# Side-chain swaps in a minibinder against Right origin-binding protein

The site on Right origin-binding protein posed a problem of mixed chemistry: a binder had to cover nonpolar side chains spread over helices and loops while accommodating the lysines and exposed backbone between them.

Target sequence: MAANKDVISKIINYIEDHLTDELDLDKIAKIAGYSKYHLNRMFSNVIGCTIHQYIQNRRLTEAAKQLVFTDKSIIDIAFNTGYETHQSFTLAFKNLYRESPQTYRKKGNFIAIQPKCIVLSEIRMHKNKNISYINKFNTKCEVKAA

Starting binder, 85 residues with three helices: MSYPEEFEEASKMMLEAKEEYERLAKELKDENRRKMAERMAKYYERQSGYYLEAKEVVMKEGDLDKAFEILKQGAKDYKYLYQPN

Computed backbone of the complex, before any changes:
């Protein structure tokens, strides 16, 4: 059944188009035609993380890219990736990247911990089992589960 | 959408990422950052090629397992992003 792939692909596209904006999970759920609970469960089954975790990790990955490839101030990067304070950004960034934004910038070795996900039709069929870890930079948001 | 069409769409997404990093490499003054952007561009170029290989395998042989094995082996290219020497 292709409906779940369509729904998840639409959610990914919506998130990517609004990544730095205020994302409204209620609106996402309404567009998808599911409750927030059911949508998160569907999303997690396909992508391997909750919608919120995906958004957070995507934003921090884009921040890491800006830290390495631009001269933007850390405060500007935090704001442009959707954080309200430098402190909240720094804590979240250290949690994901294991380094402060300042140290990460200084080293200059960019890692895309959460790339934009590519949803393949593995969810349409009994015959396409969970291909949960093909390429952590290309096709999935999850650690291999099976 | 069929797997060949999905692999082609994924390949196009990889090419878009490659082009973004190529633009960054042209704009950056710092040599080390420029080289990192170039490595990212090459990584995505190779990923695009792997998706096209996967597409070809499915179209010609119907072997989806082999197609995903190509992508799995291609994922190992990621570790070379850390070795700028």
């Amino acid at each position: 059944m292709a409906a779940n792939k369509d729904v998840i692909s639409k959610i990914i596209n919506y998130i990517e188009d609004h990544l730095t904006d205020e994302l409204d999970l209620d609106k996402i759920a309404k567009i998808a035609g599911y409750s927030k609970y059911h949508l998160n469960r569907m999303f997690s089954n396909v992508i391997g993380c909750t919608i919120h975790q995906y958004i957070q990790n995507r934003r921090l990955t884009e921040a890491a890219k800006q830290l390495v490839f631009t001269d933007k101030s850390i405060i500007d990067i935090a704001f442009n990736t959707g954080y309200e304070t430098h402190q909240s950004f720094t804590l979240a960034f250290k949690n994901l990247y294991r380094e402060s934004p300042q140290t990460y910038r200084k080293k200059g070795n960019f890692i895309a911990i959460q790339p934009k996900c590519i949803v393949l039709s593995e969810i349409r069929m009994h015959k396409n089992k969970n291909i949960s870890y093909i390429n952590k930079f290309n096709t999935k948001c999850e650690v291999k589960a099976a | 959408m069929s797997y060949p069409e999905e692999f082609e769409e994924a390949s196009k997404m990889m090419l878009e990422a490659k082009e973004e990093y190529e633009r960054l490499a042209k704009e950056l003054k710092d040599e080390n950052r420029r080289k990192m952007a170039e490595r990212m561009a090459k990584y995505y170029e190779r990923q695009s090629g792997y998706y096209l290989e996967a597409k070809e395998v499915v179209m010609k042989e119907g072997d989806l397992d082999k197609a995903f094995e190509i992508l799995k082996q291609g994922a190992k290219d990621y570790k070379y992003l850390y070795q700028p020497n």

All structures and binding effects described here, however plausible, were computed rather than measured. Each trial made one swap in the parent, the best design up to that point, and a swap was carried forward only where stated.

## Trial 1: E20A

Binder E20, in helix 1, formed a salt bridge with target K65. Introducing alanine was predicted to impair binding. The variant could not be placed reliably on the target, possibly because the lost charge pair had helped locate the helix.

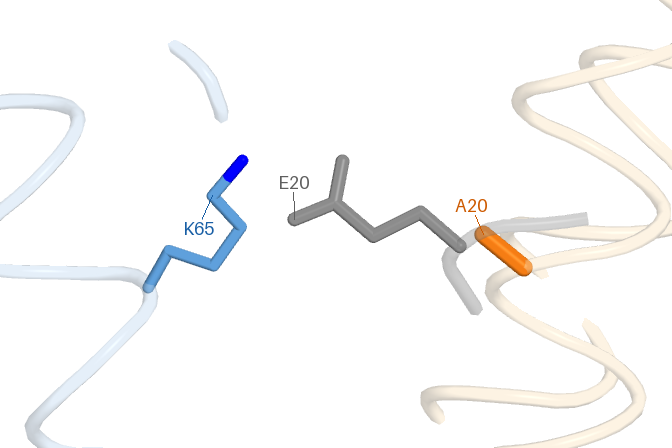
E20A beside target K65, with the old side chain gray, the new one orange and target residues blue. In every panel, a dashed line is a polar contact in that particular model; the text goes by what most predictions agree on, which may be fewer bonds.

## Trial 2: Y21K

Binder Y21, in helix 1, lay against target K65 and F69. The predicted effect of lysine was a large decrease in binding. No dependable arrangement emerged. The swap probably sacrificed ring packing while bringing a positive charge near target K65.

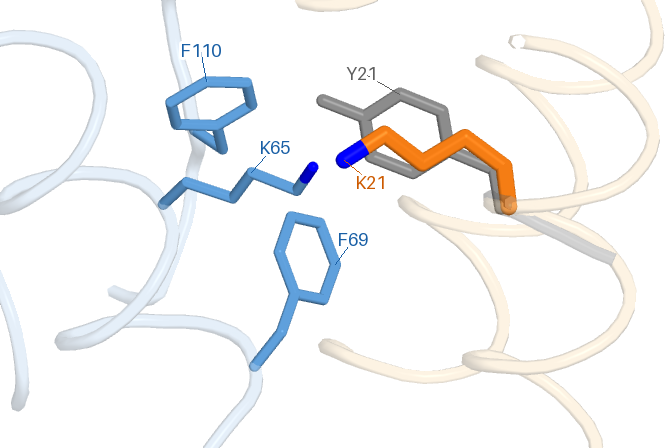
Y21K superimposed on the parent's pose, with target K65, F69 and F110.

## Trial 3: L71Q

Binder L71, in helix 3, had no persistent target contact. With glutamine, computed affinity stayed about level. Q71 also found no partner, although the binder shifted: its R33 and Y82 gained backbone hydrogen bonds to target T70 and I111, and its M14 left target I118. These changes may have offset one another.

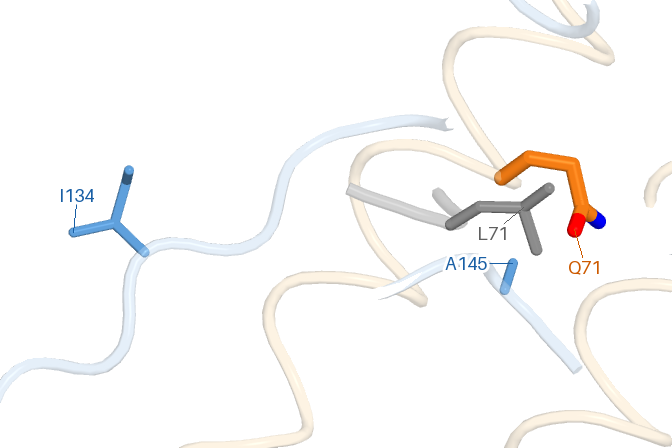
L71Q with target I134 and A145.

## Trial 4: M13H

Binder M13, in helix 1, rested on target K116 and I118. Carrying histidine, the design was expected to bind much like the parent. H13 only grazed K116, and in a shifted pose binder Y3 gained a hydrogen bond to the target I123 backbone. The methionine's packing seemed dispensable.

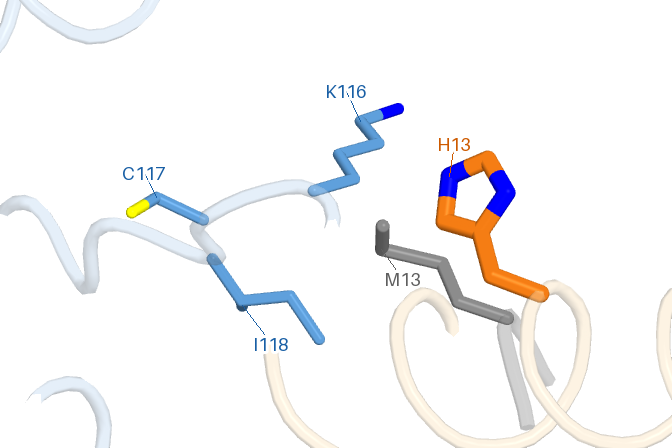
M13H with target K116, C117 and I118.

## Trial 5: M40F

Binder M40, in helix 2, contacted target F110. In the modelled complex, the phenylalanine variant bound far more favorably than the parent. F40 kept that partner, while binder L24, M36 and R33 gained contacts with target K65, N109 and the K106 backbone, respectively. A rigid ring probably fitted F110 better than flexible methionine and settled its neighbors. M40F was carried forward.

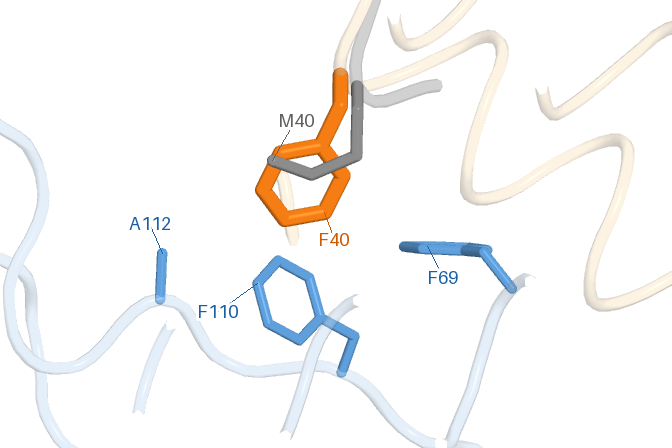
M40F with target F69, F110 and A112.

## Trial 6: D65G

Binder D65, in helix 3, made no lasting contact with the target. Glycine had essentially no predicted effect on binding. It too stayed unengaged, which may explain the tolerance; elsewhere, binder F68 reached target I123 and binder M13 left target I118.

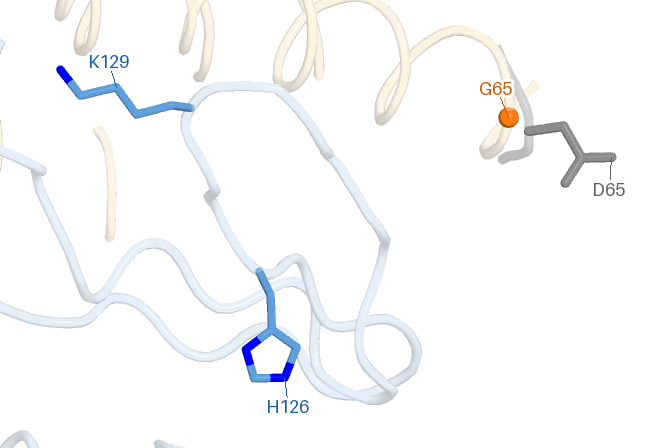
D65G with target H126 and K129.

## Trial 7: Y3W

Binder Y3, in helix 1, touched target S121 and E122 and hydrogen-bonded to the S121 backbone. The computed change in binding with tryptophan was negligible. W3 lost the hydrogen bond but extended its packing to target L120, perhaps an even exchange.

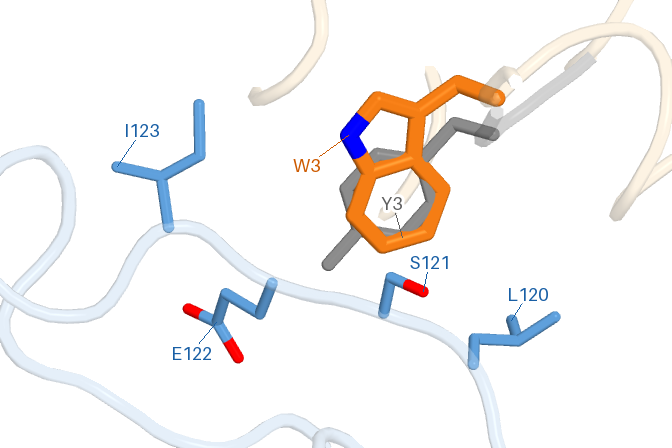
Y3W with target L120, S121, E122 and I123.

## Trial 8: M36E

Binder M36, in helix 2, nestled against target F69, N109 and F110. With glutamate, predicted affinity fell steeply. The pose shifted, E36 exchanged packing on F110 for a hydrogen bond to its backbone, and binder L24 left target K65. That bond probably could not repay the cost of stripping water from a carboxylate between aromatic rings.

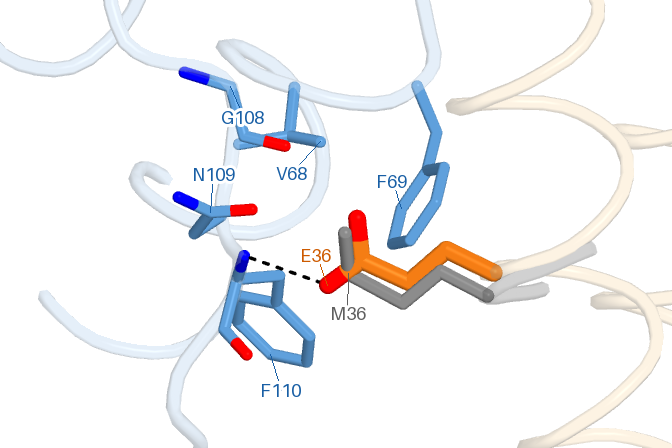
M36E with target F69, N109 and F110.

## Trial 9: F40Y

Binder F40 leaned on target F110. Carrying tyrosine, the design was predicted to bind about as well as the parent. Y40 preserved the packing and hydrogen-bonded to the F110 backbone, while binder Y82 lost its bond to the target A112 backbone. The ring common to both residues appeared to be what mattered.

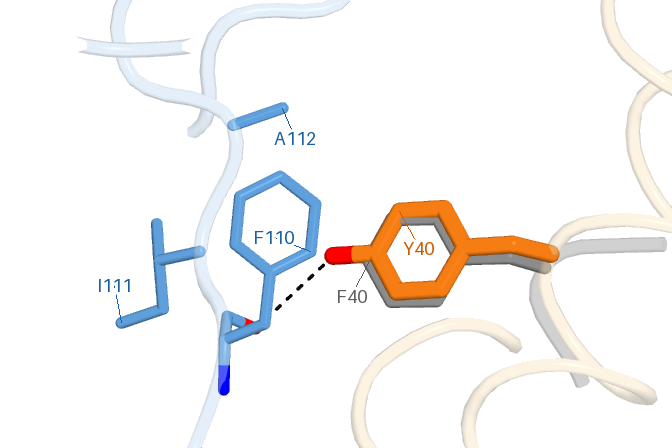
F40Y with target F110, I111 and A112.

## Trial 10: A37F

Binder A37, in helix 2, sat against target F69. In the model, the phenylalanine variant bound far less favorably. It had no well-defined position on the target, suggesting that a ring overfilled a space suited to a methyl group.

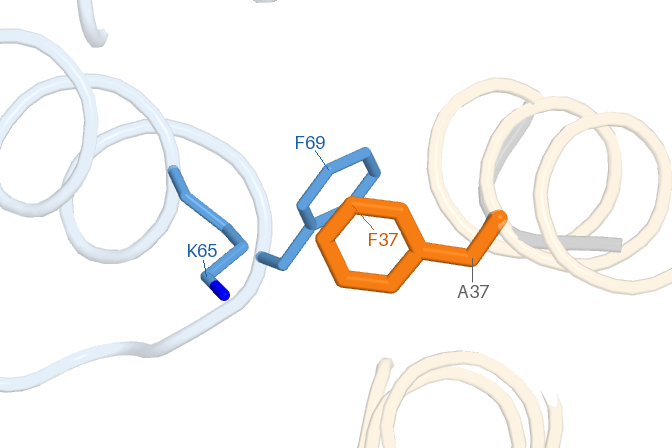
A37F superimposed on the parent's pose, with target K65 and F69.

## Trial 11: L71E

In this parent, binder L71 just brushed target L120. Introducing glutamate was predicted to weaken binding. E71 made only glancing contact with target L120 and Y133, and binder F7 lost its packing on L120. Since glutamine had been tolerated in the earlier parent, charge near this nonpolar patch was the likelier cause.

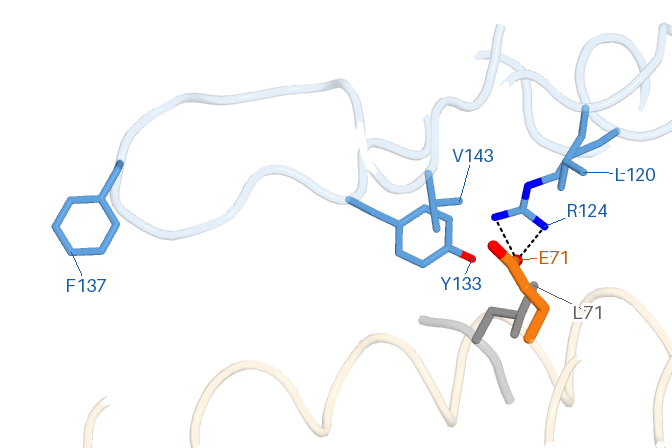
L71E with target L120, Y133 and F137.

## Trial 12: Y21R

Binder Y21 still contacted target K65 and F69. The computed result of arginine was a large drop in binding. As with lysine, no reliable pose was found, consistent with a flexible cation being a poor substitute for a ring beside a target lysine.

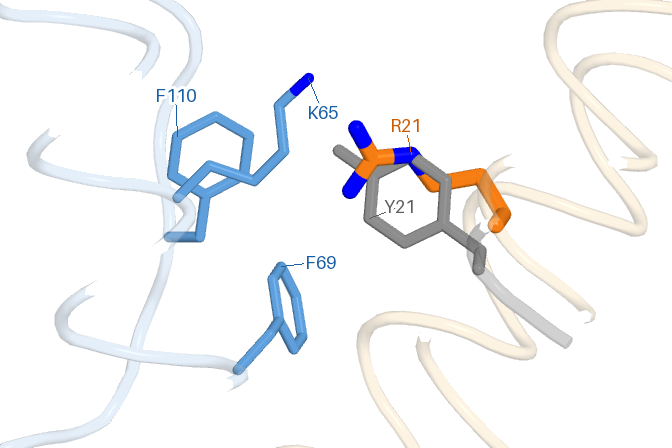
Y21R with target K65, F69 and F110.

## Trial 13: R33N

Binder R33, in helix 2, lay on target V68 and hydrogen-bonded to the backbone of target V68, R105 and K106. With asparagine, predicted affinity fell sharply. The binder's placement became uncertain. Asparagine was presumably too short to bridge the carbonyls that arginine's guanidinium group had reached.

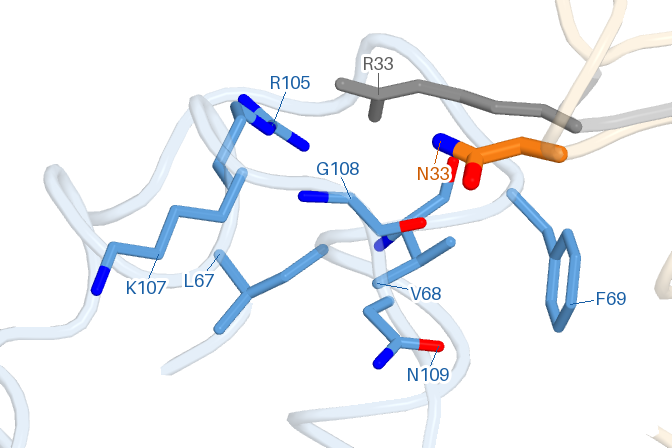
R33N superimposed on the parent's pose, with target V68, F69 and R105.

## Trial 14: Y44I

Binder Y44, in helix 2, only skimmed target P115. Carrying isoleucine, the design was expected to be a much weaker binder. I44 held no steady contact and the pose moved: binder F7 and L24 lost packing, and binder R33 gave up target R105 while gaining target T70 and D71. The tyrosine's own contact did not explain so large an effect; it may have supported the binder's shape.

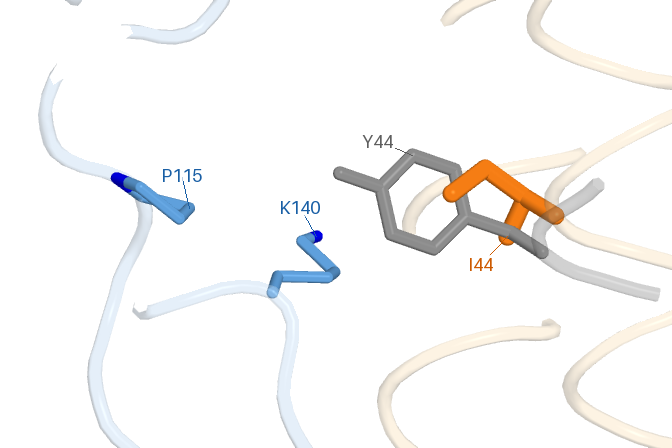
Y44I with target P115 and K140.

## Trial 15: L28V

Binder L28, in the loop after helix 1, touched target F69. In the modelled complex, the valine variant bound more favorably. V28 retained that contact, while binder Y21 moved from target F69 to F110. The shorter side chain may have let nearby rings fit better. L28V was carried forward alongside M40F.

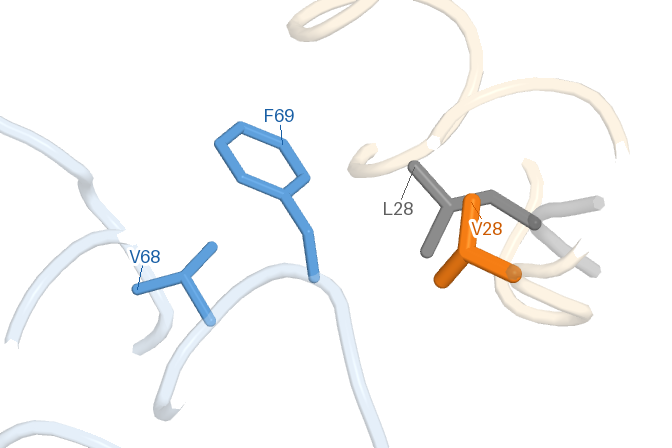
L28V with target V68 and F69.

## Trial 16: Q83E

Binder Q83, in the C-terminal loop, had no regular partner on the target. Introducing glutamate left predicted binding about the same. E83 was equally unengaged, its charge probably remaining in water.

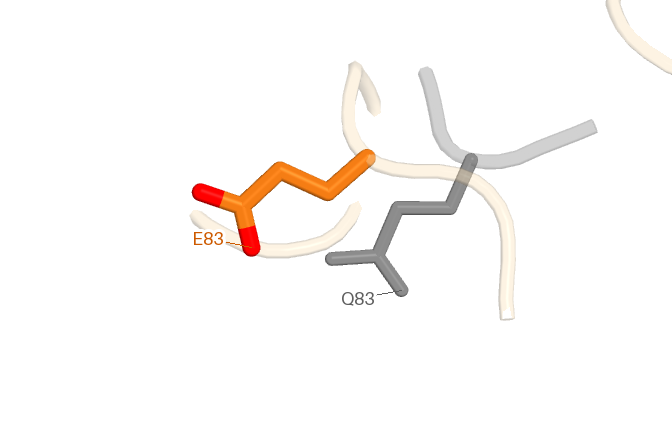
Q83E, with no target residue near enough to draw.

## Trial 17: L64Y

Binder L64, in helix 3, lacked sustained target contact. Tyrosine produced no appreciable change in computed binding. Binder Y3 gained contact with target L120, but Y64 itself apparently lay too far out to contribute.

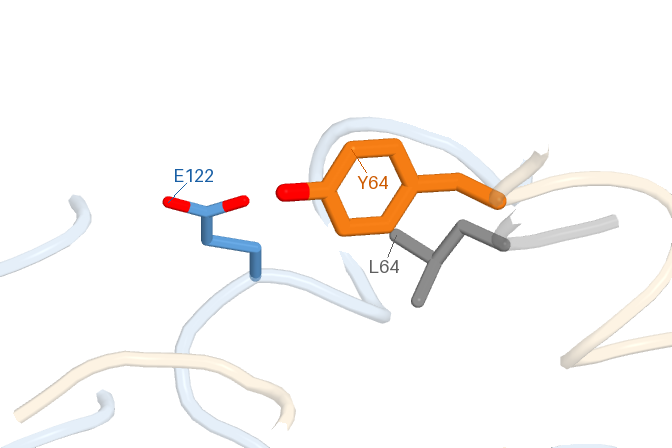
L64Y with target E122.

## Trial 18: E45L

Binder E45, in helix 2, did not consistently meet the target. With leucine, predicted affinity held roughly level. L45 also made no stable contact, so its nonpolar surface presumably had nothing to cover.

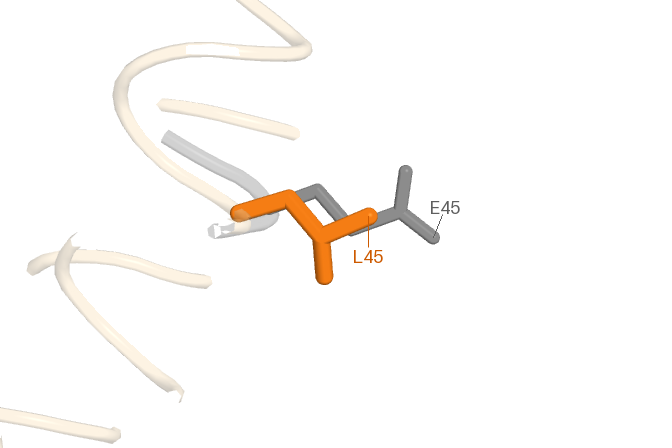
E45L, with no target residue near enough to draw.

## Trial 19: Y78F

Binder Y78, in helix 3, rested against target C141 and E142. Carrying phenylalanine, the design was expected to bind comparably to the parent. F78 kept neither contact steadily, suggesting that they had contributed little.

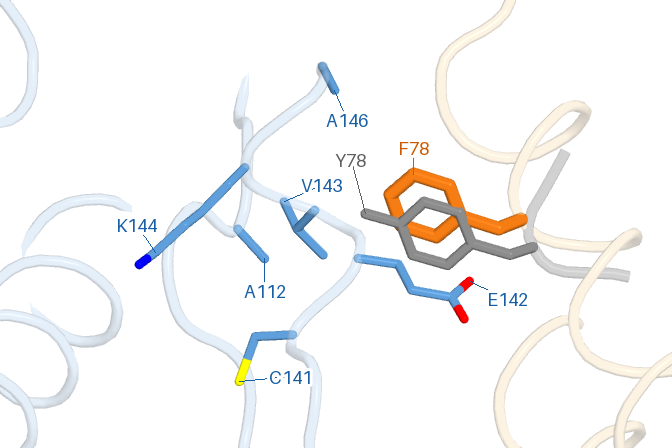
Y78F with target A112, C141 and E142.

## The resulting design: L28V+M40F

The best design overall was L28V+M40F, which had a confidently modelled interface and was predicted to bind far better than the start.

Final sequence: MSYPEEFEEASKMMLEAKEEYERLAKEVKDENRRKMAERFAKYYERQSGYYLEAKEVVMKEGDLDKAFEILKQGAKDYKYLYQPN

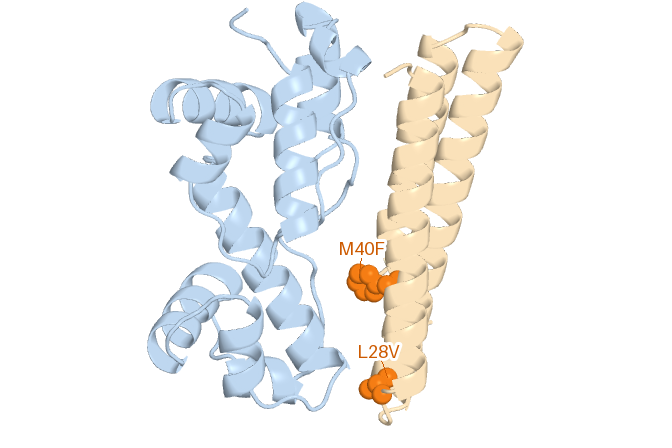
The final complex, with the target pale blue, the binder pale orange and the L28V+M40F side chains as orange spheres.

## What the predictions favored

The predictions favored close, largely nonpolar packing around target F69 and F110. On the binder, this meant an aromatic ring at 40, tyrosine at 21, methionine at 36, a small residue at 37 and valine over leucine at 28. Polar anchors flanked this patch: binder E20 paired with target K65, and the long R33 side chain reached target backbone carbonyls. Binder Y44 was worth retaining despite its slight contact.

Binder E6, F7, A10, M14 and F68 covered the target stretch from I118 to I123, but were not tested. The swaps tried at binder positions 3, 13, 45, 64, 65, 78 and 83 made little predicted difference. The predictions argued against positive charge at 21, carboxylates at 36 or 71, bulk at 37, isoleucine at 44 and shortening either polar anchor. An added hydrogen bond was not in itself enough to improve predicted binding.